# Designing a nanobody against an Imm74 family immunity protein

The target is an Imm74 family immunity protein from unclassified Sorangiineae, possibly a single domain of it.

Target sequence: MSTIRVVEVTRGHIRVQVGDRSLTIQGEGHLPAPGSPGYLIYANSIRAWDPPHQSDALDLAQKKDILTGVLRHFDAKGTHYTVEGEPT

Starting nanobody, numbered sequentially rather than by an antibody scheme: QVQLVESGGGLVQAGGSLRLSCAASGSTFGIFRMGWYRQAPGKERELVAAIIIHLGLSYYADSVKGRFTISRDNAKNTVYLQMNSLKPEDTAVYYCAARGPFKPDYYWGQGTQVTVSS

Predicted complex (target, then binder):
Amino acid sequence: MSTIRVVEVTRGHIRVQVGDRSLTIQGEGHLPAPGSPGYLIYANSIRAWDPPHQSDALDLAQKKDILTGVLRHFDAKGTHYTVEGEPT
Amino acid sequence: QVQLVESGGGLVQAGGSLRLSCAASGSTFGIFRMGWYRQAPGKERELVAAIIIHLGLSYYADSVKGRFTISRDNAKNTVYLQMNSLKPEDTAVYYCAARGPFKPDYYWGQGTQVTVSS
Repeated sequence: MSTIRVVEVTRGHIRVQVGDRSLTIQGEGHLPAPGSPGYLIYANSIRAWDPPHQSDALDLAQKKDILTGVLRHFDAKGTHYTVEGEPT
Repeated sequence: QVQLVESGGGLVQAGGSLRLSCAASGSTFGIFRMGWYRQAPGKERELVAAIIIHLGLSYYADSVKGRFTISRDNAKNTVYLQMNSLKPEDTAVYYCAARGPFKPDYYWGQGTQVTVSS
């Protein structure tokens, strides 16, 4: 079992550590305002491990696990988010 | 306006099972997430399980993973929480929650009591 840790959230991406590998998910951070979508997570951007592990297997079940780790992180922080697309 | 109605709570022996239901009605267009929270006496409300509607993606608190399963009936805007291998520590009021994509508005049910005896 690999622990999924969110190690960085910027206006444009979410960086996740899983064991000794990392992965970068695309996002869009929106400032708080009436009607704001919050942090927009692009789920279809979960495609490959960051270098040097970009050739390692990353199947759909793993991508979904990574996404749930991110959602748990945002829930714990109280961050409003939406999810665009789906892992493929 | 969204109304949430929970059902299925009750008293059960440790090791037993219960199934909770939450039916959503009213202006349910745009609900993107539904889930279950629980609150035991003297404790803060905690997330138990959630489902992201358009993904069918479910996730769980560590304390219930492997024992509880959230599922959804798409036709009726109803979510379920199947609770197996219940422990006295699971004793709490269980609340259904629903959330839209804009502003962190949570719609809450009135809660249903679950009591697990030794």

All structures and effects on binding described here are a model's predictions, presumably reasonable but never measured.

## CDR2 and the loops around it

The first candidate carries Leu55Asn, in the binder's CDR2, where the leucine rests against target Glu86. Predicted affinity falls sharply relative to the starting design. The model can no longer place the binder reliably, which suggests that this spot needs a nonpolar side chain more than a small amide.

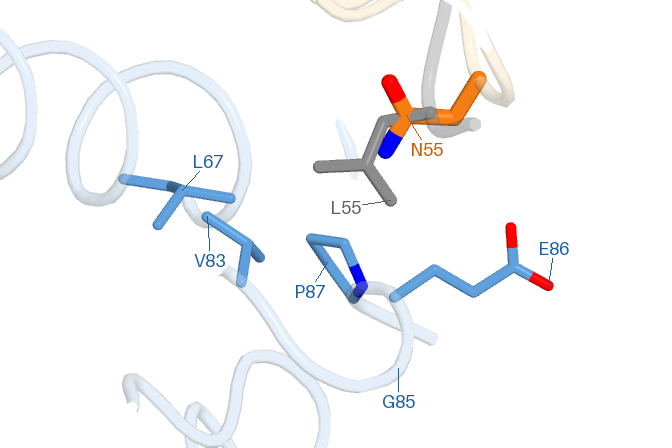
Leu55Asn, laid onto the earlier pose near target Val83, Glu86 and Pro87, with the old side chain gray, the new one orange and target residues blue. These views use one predicted model apiece and draw its polar contacts as dashes; the discussion ignores those that don't recur across predictions.

The next candidate combines Leu57Ala in CDR2 with Tyr106Ile in CDR3. Leu57 lies against Lys64, Leu67 and Thr68 on a target helix, while Tyr106 has no lasting contact. The pair comes out far behind in the prediction, with no dependable binding geometry. Lost hydrophobic cover on the helix is a plausible cause, though the swaps are not tested separately.

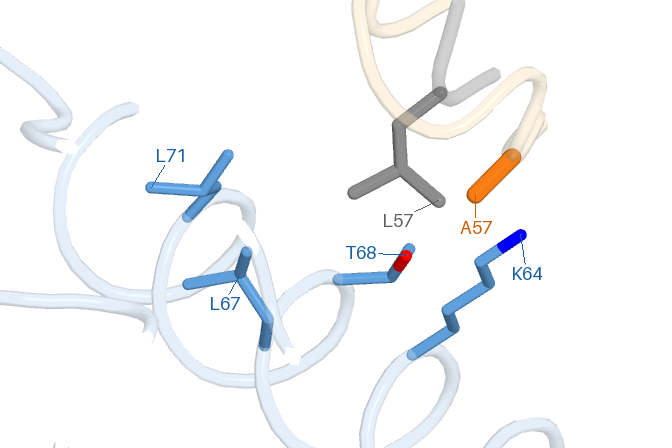
Leu57Ala beside target Lys64, Leu67, Thr68 and Leu71.

Pro101Ala and Tyr106Phe both alter CDR3. The backbone of Pro101 hydrogen-bonds to target His80, and Tyr106 stays clear of the target. Predicted binding is greatly reduced, and the docking becomes uncertain. Alanine could make the same backbone bond, so the contacts give no clear explanation.

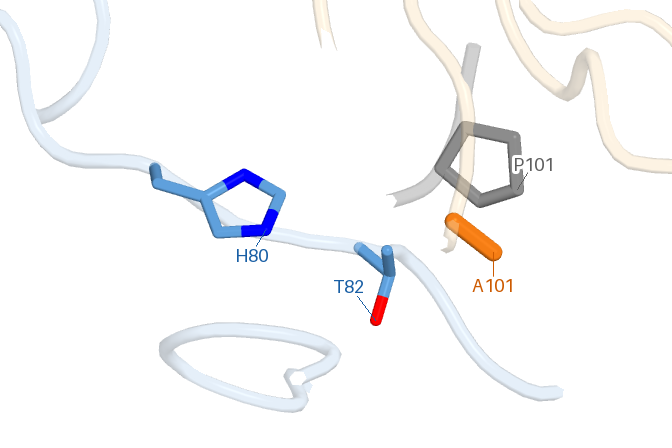
Pro101Ala near target His80 and Thr82.

Phe32Met, in CDR1, comes with Ser58Gln in CDR2. The Phe32 ring lies on Tyr81 and Thr82 of a target strand, while Ser58 only grazes target Thr68. Predicted affinity is much lower, and no trustworthy complex emerges. Flexible methionine may be a poor substitute for a flat ring, but the glutamine could also be responsible.

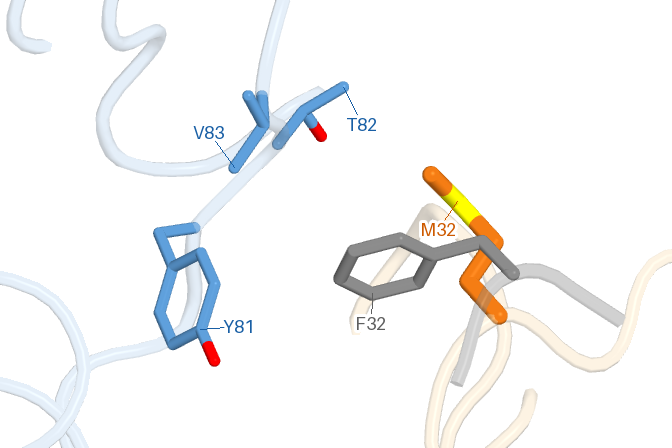
Phe32Met beside target Tyr81, Thr82 and Val83.

Phe32Val with Ser58Thr puts β-branched residues at the same sites, facing the target's strand and its Thr68. This pair is predicted to weaken binding severely, again leaving the binder's position unresolved. Both candidates remove the ring at position 32, which points to its importance without proving it.

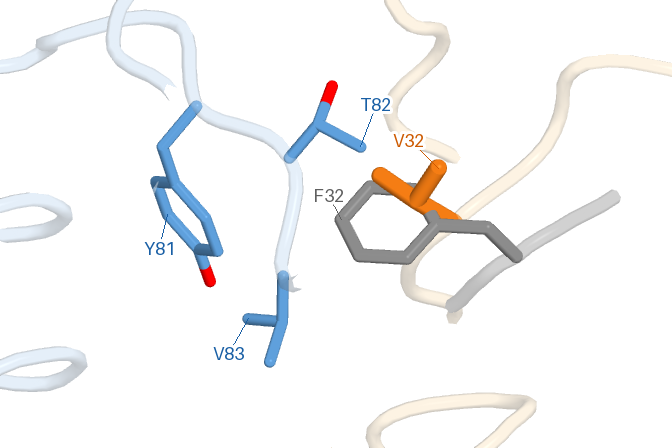
Phe32Val beside target Tyr81, Thr82 and Val83.

Tyr59Ala removes a CDR2 side chain that spans target Thr68, Leu71, Arg72 and Asp75 and hydrogen-bonds to Asp75 and Tyr81. Predicted affinity falls steeply, and the model finds no convincing arrangement. A methyl group presumably replaces neither the ring's surface nor its hydroxyl. The starting sequence remains the best design so far.

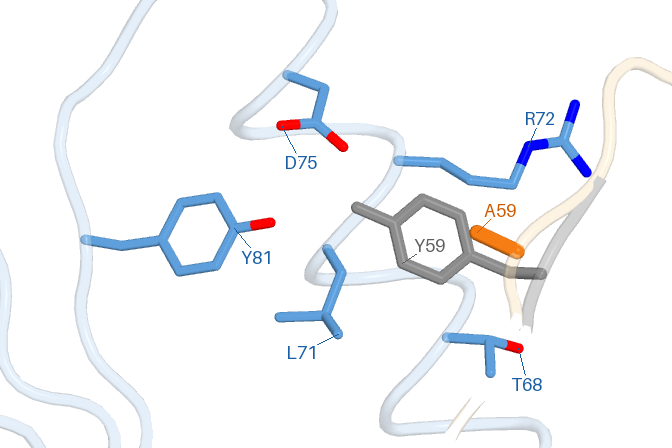
Tyr59Ala, laid onto the earlier pose among target Thr68, Leu71, Arg72, Asp75 and Tyr81.

## CDR3 and the region around target His80

Pro101Lys and Phe102Tyr change adjacent CDR3 residues. Pro101 makes its backbone bond to target His80, and Phe102 sits against Gly35 and Pro37 in a target loop. Predicted affinity rises, and both swaps are carried forward. Lys101 keeps the bond and also lies against target Thr82, while Tyr102 retains the old ring's contacts. The long lysine side chain may add useful buried surface, although the credit belongs to the pair.

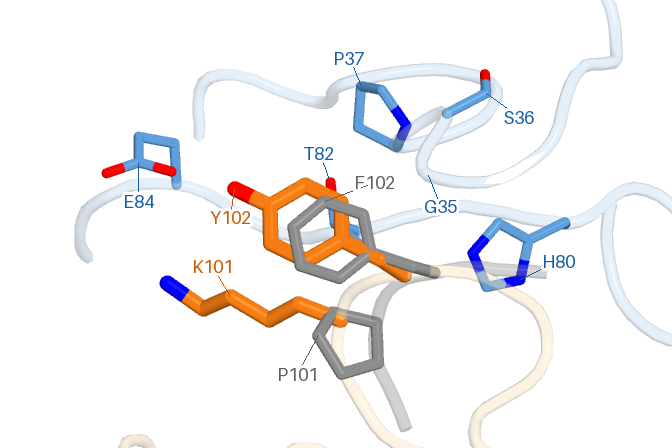
Pro101Lys and Phe102Tyr with target Gly35, Pro37, His80 and Thr82.

On this background come Arg99Lys and Tyr106Pro. Arg99 touches target His80 and Tyr81 and hydrogen-bonds to the latter, while Tyr106 just brushes His80. The candidate comes out ahead in the prediction and becomes the best design so far.

Lys99 keeps only nonpolar contact with target Tyr81, and Pro106 makes no persistent contact. The gains lie elsewhere: binder Leu55 reaches target Pro87, binder Pro104 meets target Ala33, and binder Tyr102 forms a backbone-to-backbone hydrogen bond with target Gly35. The swaps may together settle CDR3 into a better-fitting shape.

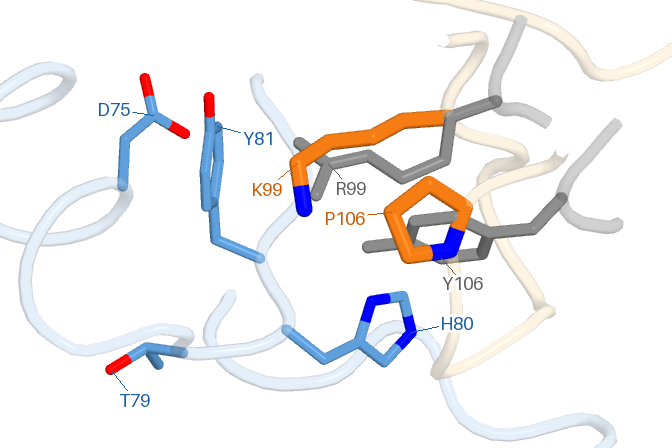
Arg99Lys and Tyr106Pro with target Asp75, Thr79, His80 and Tyr81.

Gly100Asp adds a charge to a CDR3 position that skims target His80. Predicted binding is essentially unchanged, and the glycine stays. The aspartate is equally peripheral. Binder Leu55 loses target Pro87, while binder Lys65 moves away from the like-charged target Arg72, so these shifts may be minor or may cancel.

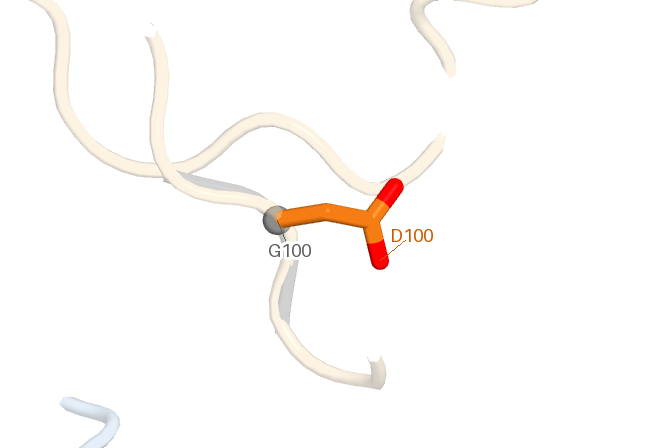
Gly100Asp, with no target residue close enough to be drawn.

## The target strand and its neighbors

His54Asn and Gly56Asp alter the tip of CDR2. His54 rests on target Val83 and hydrogen-bonds to the backbone of target Gly85, whereas Gly56 has no regular partner. Predicted affinity is far lower than for the best design so far. Neither new residue holds the target, and binder Leu55 loses target Pro87, although the backbone of binder Tyr60 gains a bond to target Arg72. Losing the histidine's grip is a likely cause, but replacing glycine could also strain the turn.

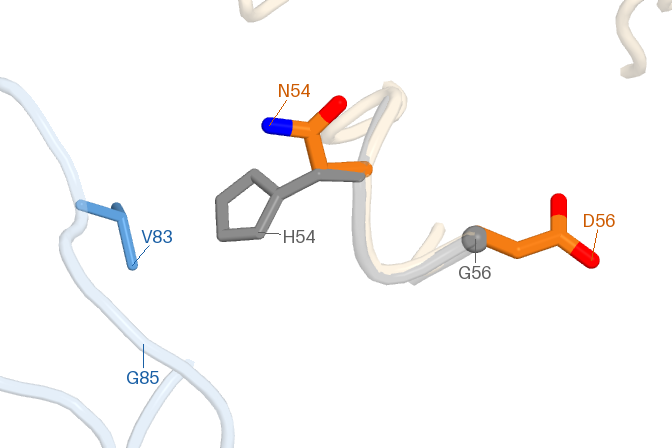
His54Asn and Gly56Asp near target Val83 and Gly85.

His54Trp, paired with Ser58Asn, puts a larger ring where histidine meets target Val83 and Gly85, and changes the serine that grazes target Thr68. Predicted binding is strongly reduced. Trp54 still covers Val83 but lacks the Gly85 bond, Asn58 makes no stable contact, and Leu55 again leaves target Pro87. Ring surface alone appears insufficient, with the caveat that Asn58 may contribute.

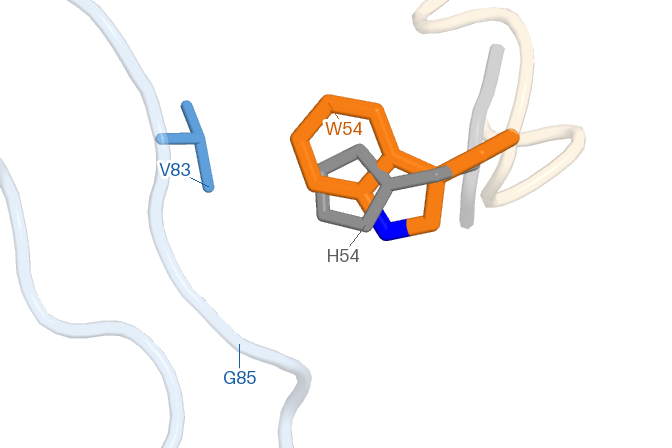
His54Trp beside target Val83 and Gly85.

Lys101Asn and Lys103Ala remove positive charges from CDR3. Lys101 lies along target Thr82 and bonds through its backbone to His80, while Lys103 lightly touches target Ser36 and His80. The candidate finishes well behind in the prediction, by a large margin. Asn101 makes only glancing contacts, Ala103 now supplies a backbone bond to His80, and the Leu55 contact with target Pro87 disappears. The shorter side chain at 101 probably covers the strand less well, though reduced charge may matter too.

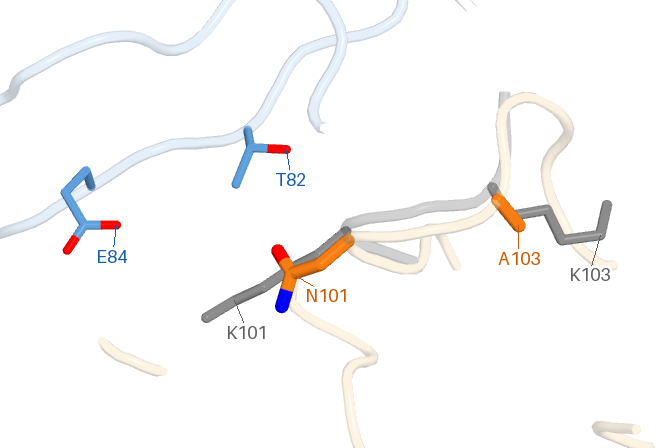
Lys101Asn and Lys103Ala with target Thr82 and Glu84.

## Target Asp75 and the surrounding contacts

Arg33Gln changes a CDR1 residue that forms a salt bridge with target Asp75 and a hydrogen bond with target Tyr81. The swap is predicted to strengthen binding and joins the best design so far. Gln33 preserves the Tyr81 bond, and binder Lys99 takes over the salt bridge. A neutral residue at 33 may relieve crowding between positive charges while leaving Asp75 with a partner.

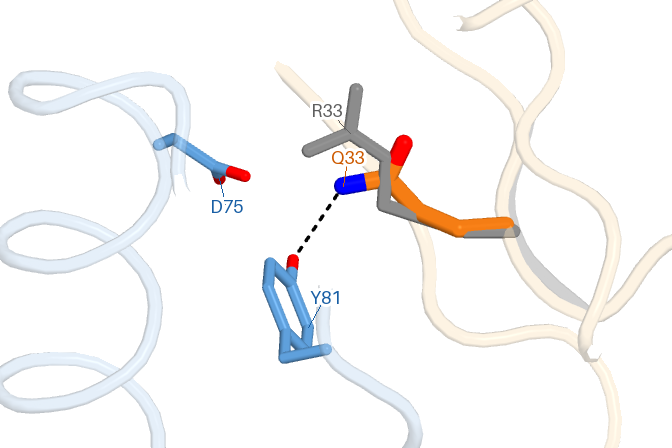
Arg33Gln beside target Asp75 and Tyr81.

The next candidate has Tyr59Ile and Tyr102Phe. Tyr59 covers target Thr68, Leu71 and Arg72 and bonds to Asp75 and Tyr81, while Tyr102 holds target Gly35 and Pro37. Predicted affinity falls a long way. Phe102 keeps the loop contacts, but Ile59 touches the helix without either hydrogen bond. Binder Leu57 also loses target Thr68, and a new bond from binder Tyr37 to target Asp75 does not appear to compensate. Position 59 is the likelier source of the loss.

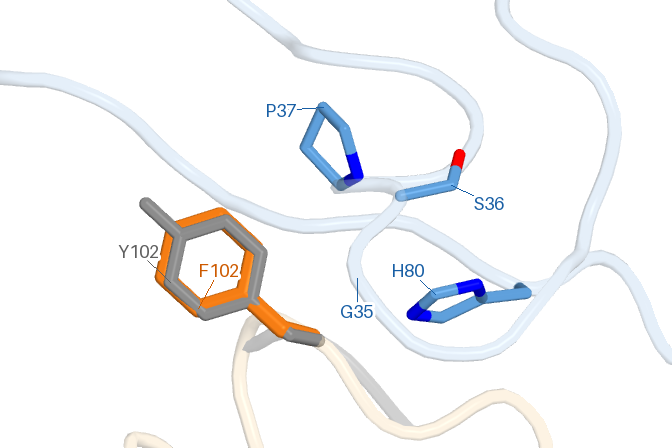
Tyr102Phe beside target Gly35, Ser36, Pro37 and His80.

Tyr102Gly and Lys103Arg replace the ring against target Gly35 and Pro37 and the lysine whose backbone now bonds to target His80. Predicted binding is reduced. Both positions keep their backbone bonds, but the ring's contacts vanish, binder Lys101 loses its His80 bond, and binder Pro104 leaves target Pro34. A smaller, more flexible residue at 102 plausibly loosens the loop, although the arginine's effect cannot be separated.

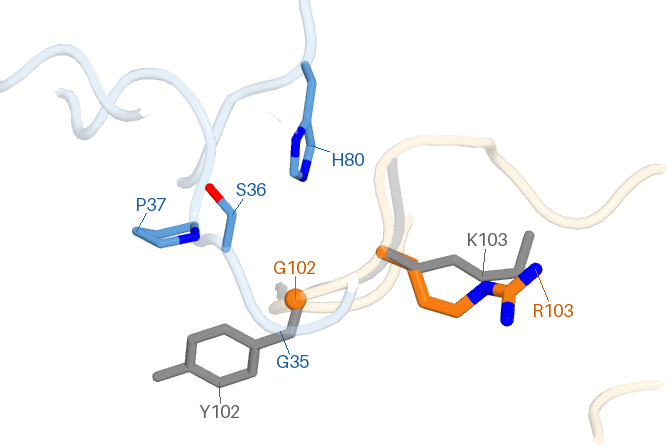
Tyr102Gly and Lys103Arg with target Gly35, Ser36, Pro37 and His80.

Ser58Ala removes the hydroxyl from a CDR2 residue at the fringe of target Thr68. Predicted affinity holds about level, and the swap is not adopted. Alanine makes the same faint contact, so the hydroxyl seems dispensable.

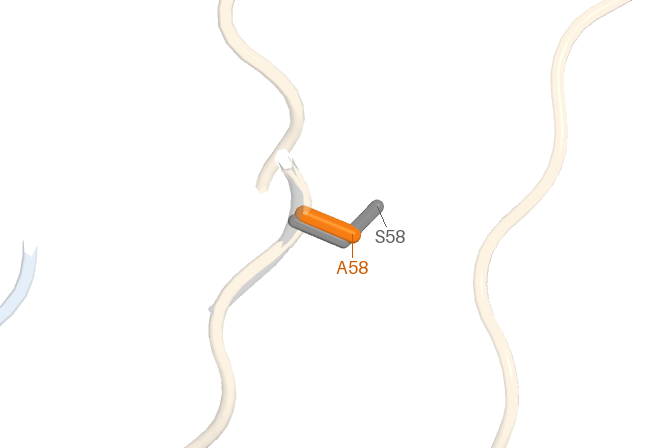
Ser58Ala, with no target residue near enough to be shown.

Pro104Arg replaces a CDR3 proline nestled against target Pro32, Ala33, Pro34 and His80. The candidate comes out roughly even in the prediction, and the proline stays. Arg104 touches only His80, and binder Tyr102 loses its backbone bond to target Gly35. The contacts do not explain why these losses cost so little.

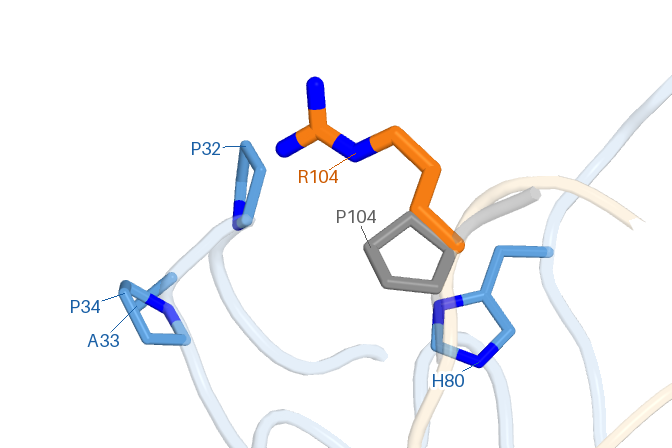
Pro104Arg with target Pro32, Ala33, Pro34 and His80.

His54Ser is combined with Tyr102Phe, changing the histidine at target Val83 and Gly85 and the tyrosine at target Gly35 and Pro37. Predicted affinity is lower than for the best design so far. Phe102 again preserves the loop contacts, whereas Ser54 disengages and Leu55 loses target Pro87. Like asparagine and tryptophan, serine misses the Gly85 bond, which suggests that histidine's geometry matters.

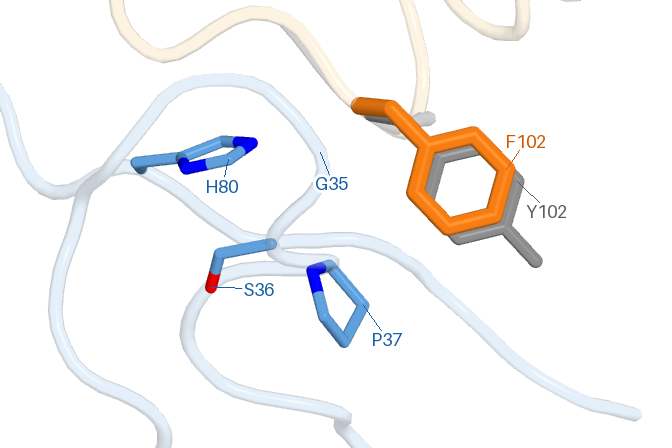
Tyr102Phe near target Gly35, Ser36, Pro37 and His80.

Tyr59His puts a smaller polar ring in place of the tyrosine that covers the target helix and bonds to target Asp75 and Tyr81. The swap is predicted to weaken binding greatly. His59 keeps the helix contacts and the Asp75 bond but loses the bond to Tyr81, and binder Leu55 slips off target Pro87. Together with the alanine and isoleucine results, this suggests that the site needs tyrosine's reach to link helix and strand.

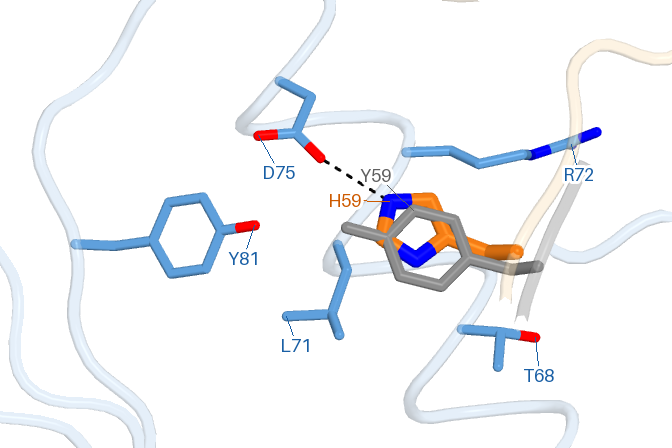
Tyr59His among target Thr68, Leu71, Arg72, Asp75 and Tyr81.

## What the target wants from a binder

The best design overall carries Arg33Gln, Arg99Lys, Pro101Lys, Phe102Tyr and Tyr106Pro. Its predicted affinity is much higher than that of the starting nanobody, and its interface is modelled with confidence.

Final sequence: QVQLVESGGGLVQAGGSLRLSCAASGSTFGIFQMGWYRQAPGKERELVAAIIIHLGLSYYADSVKGRFTISRDNAKNTVYLQMNSLKPEDTAVYYCAAKGKYKPDPYWGQGTQVTVSS

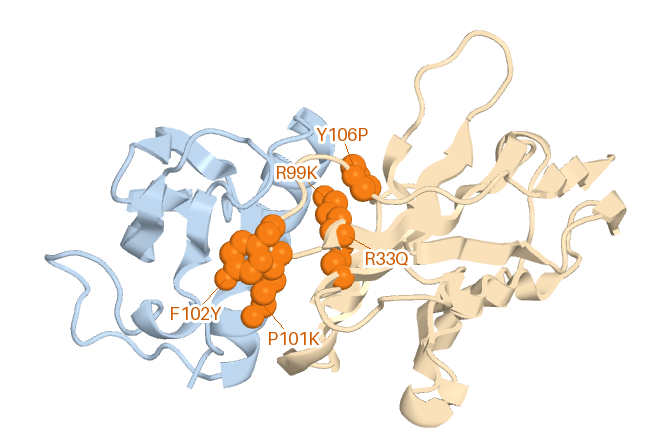
The final complex, with the target pale blue, the binder pale orange and the side chains that differ from the start as orange spheres.

The predictions favor preserving the binder's CDR2. Single swaps give the clearest support for Tyr59, linking the target helix to Tyr81, and Leu55, against target Glu86 and Pro87. Paired swaps also argue for Leu57 on the helix, His54 at target Val83 and Gly85, and CDR1's Phe32 on the strand.

Near target Asp75, the predictions favor neutral Gln33 on the binder, with Lys99 supplying the charge. In CDR3 they favor a long side chain such as Lys101 along target Thr82, a ring at 102 against target Gly35 and Pro37, and Pro106 as introduced together with Lys99. Binder positions 58, 100 and 104 each tolerate a swap without predicted gain.

The changes to avoid are those that shrink the nonpolar side chains at binder positions 32, 55, 57 and 102, or that give up the hydrogen bonds of His54 and Tyr59, even when the replacement still touches the target.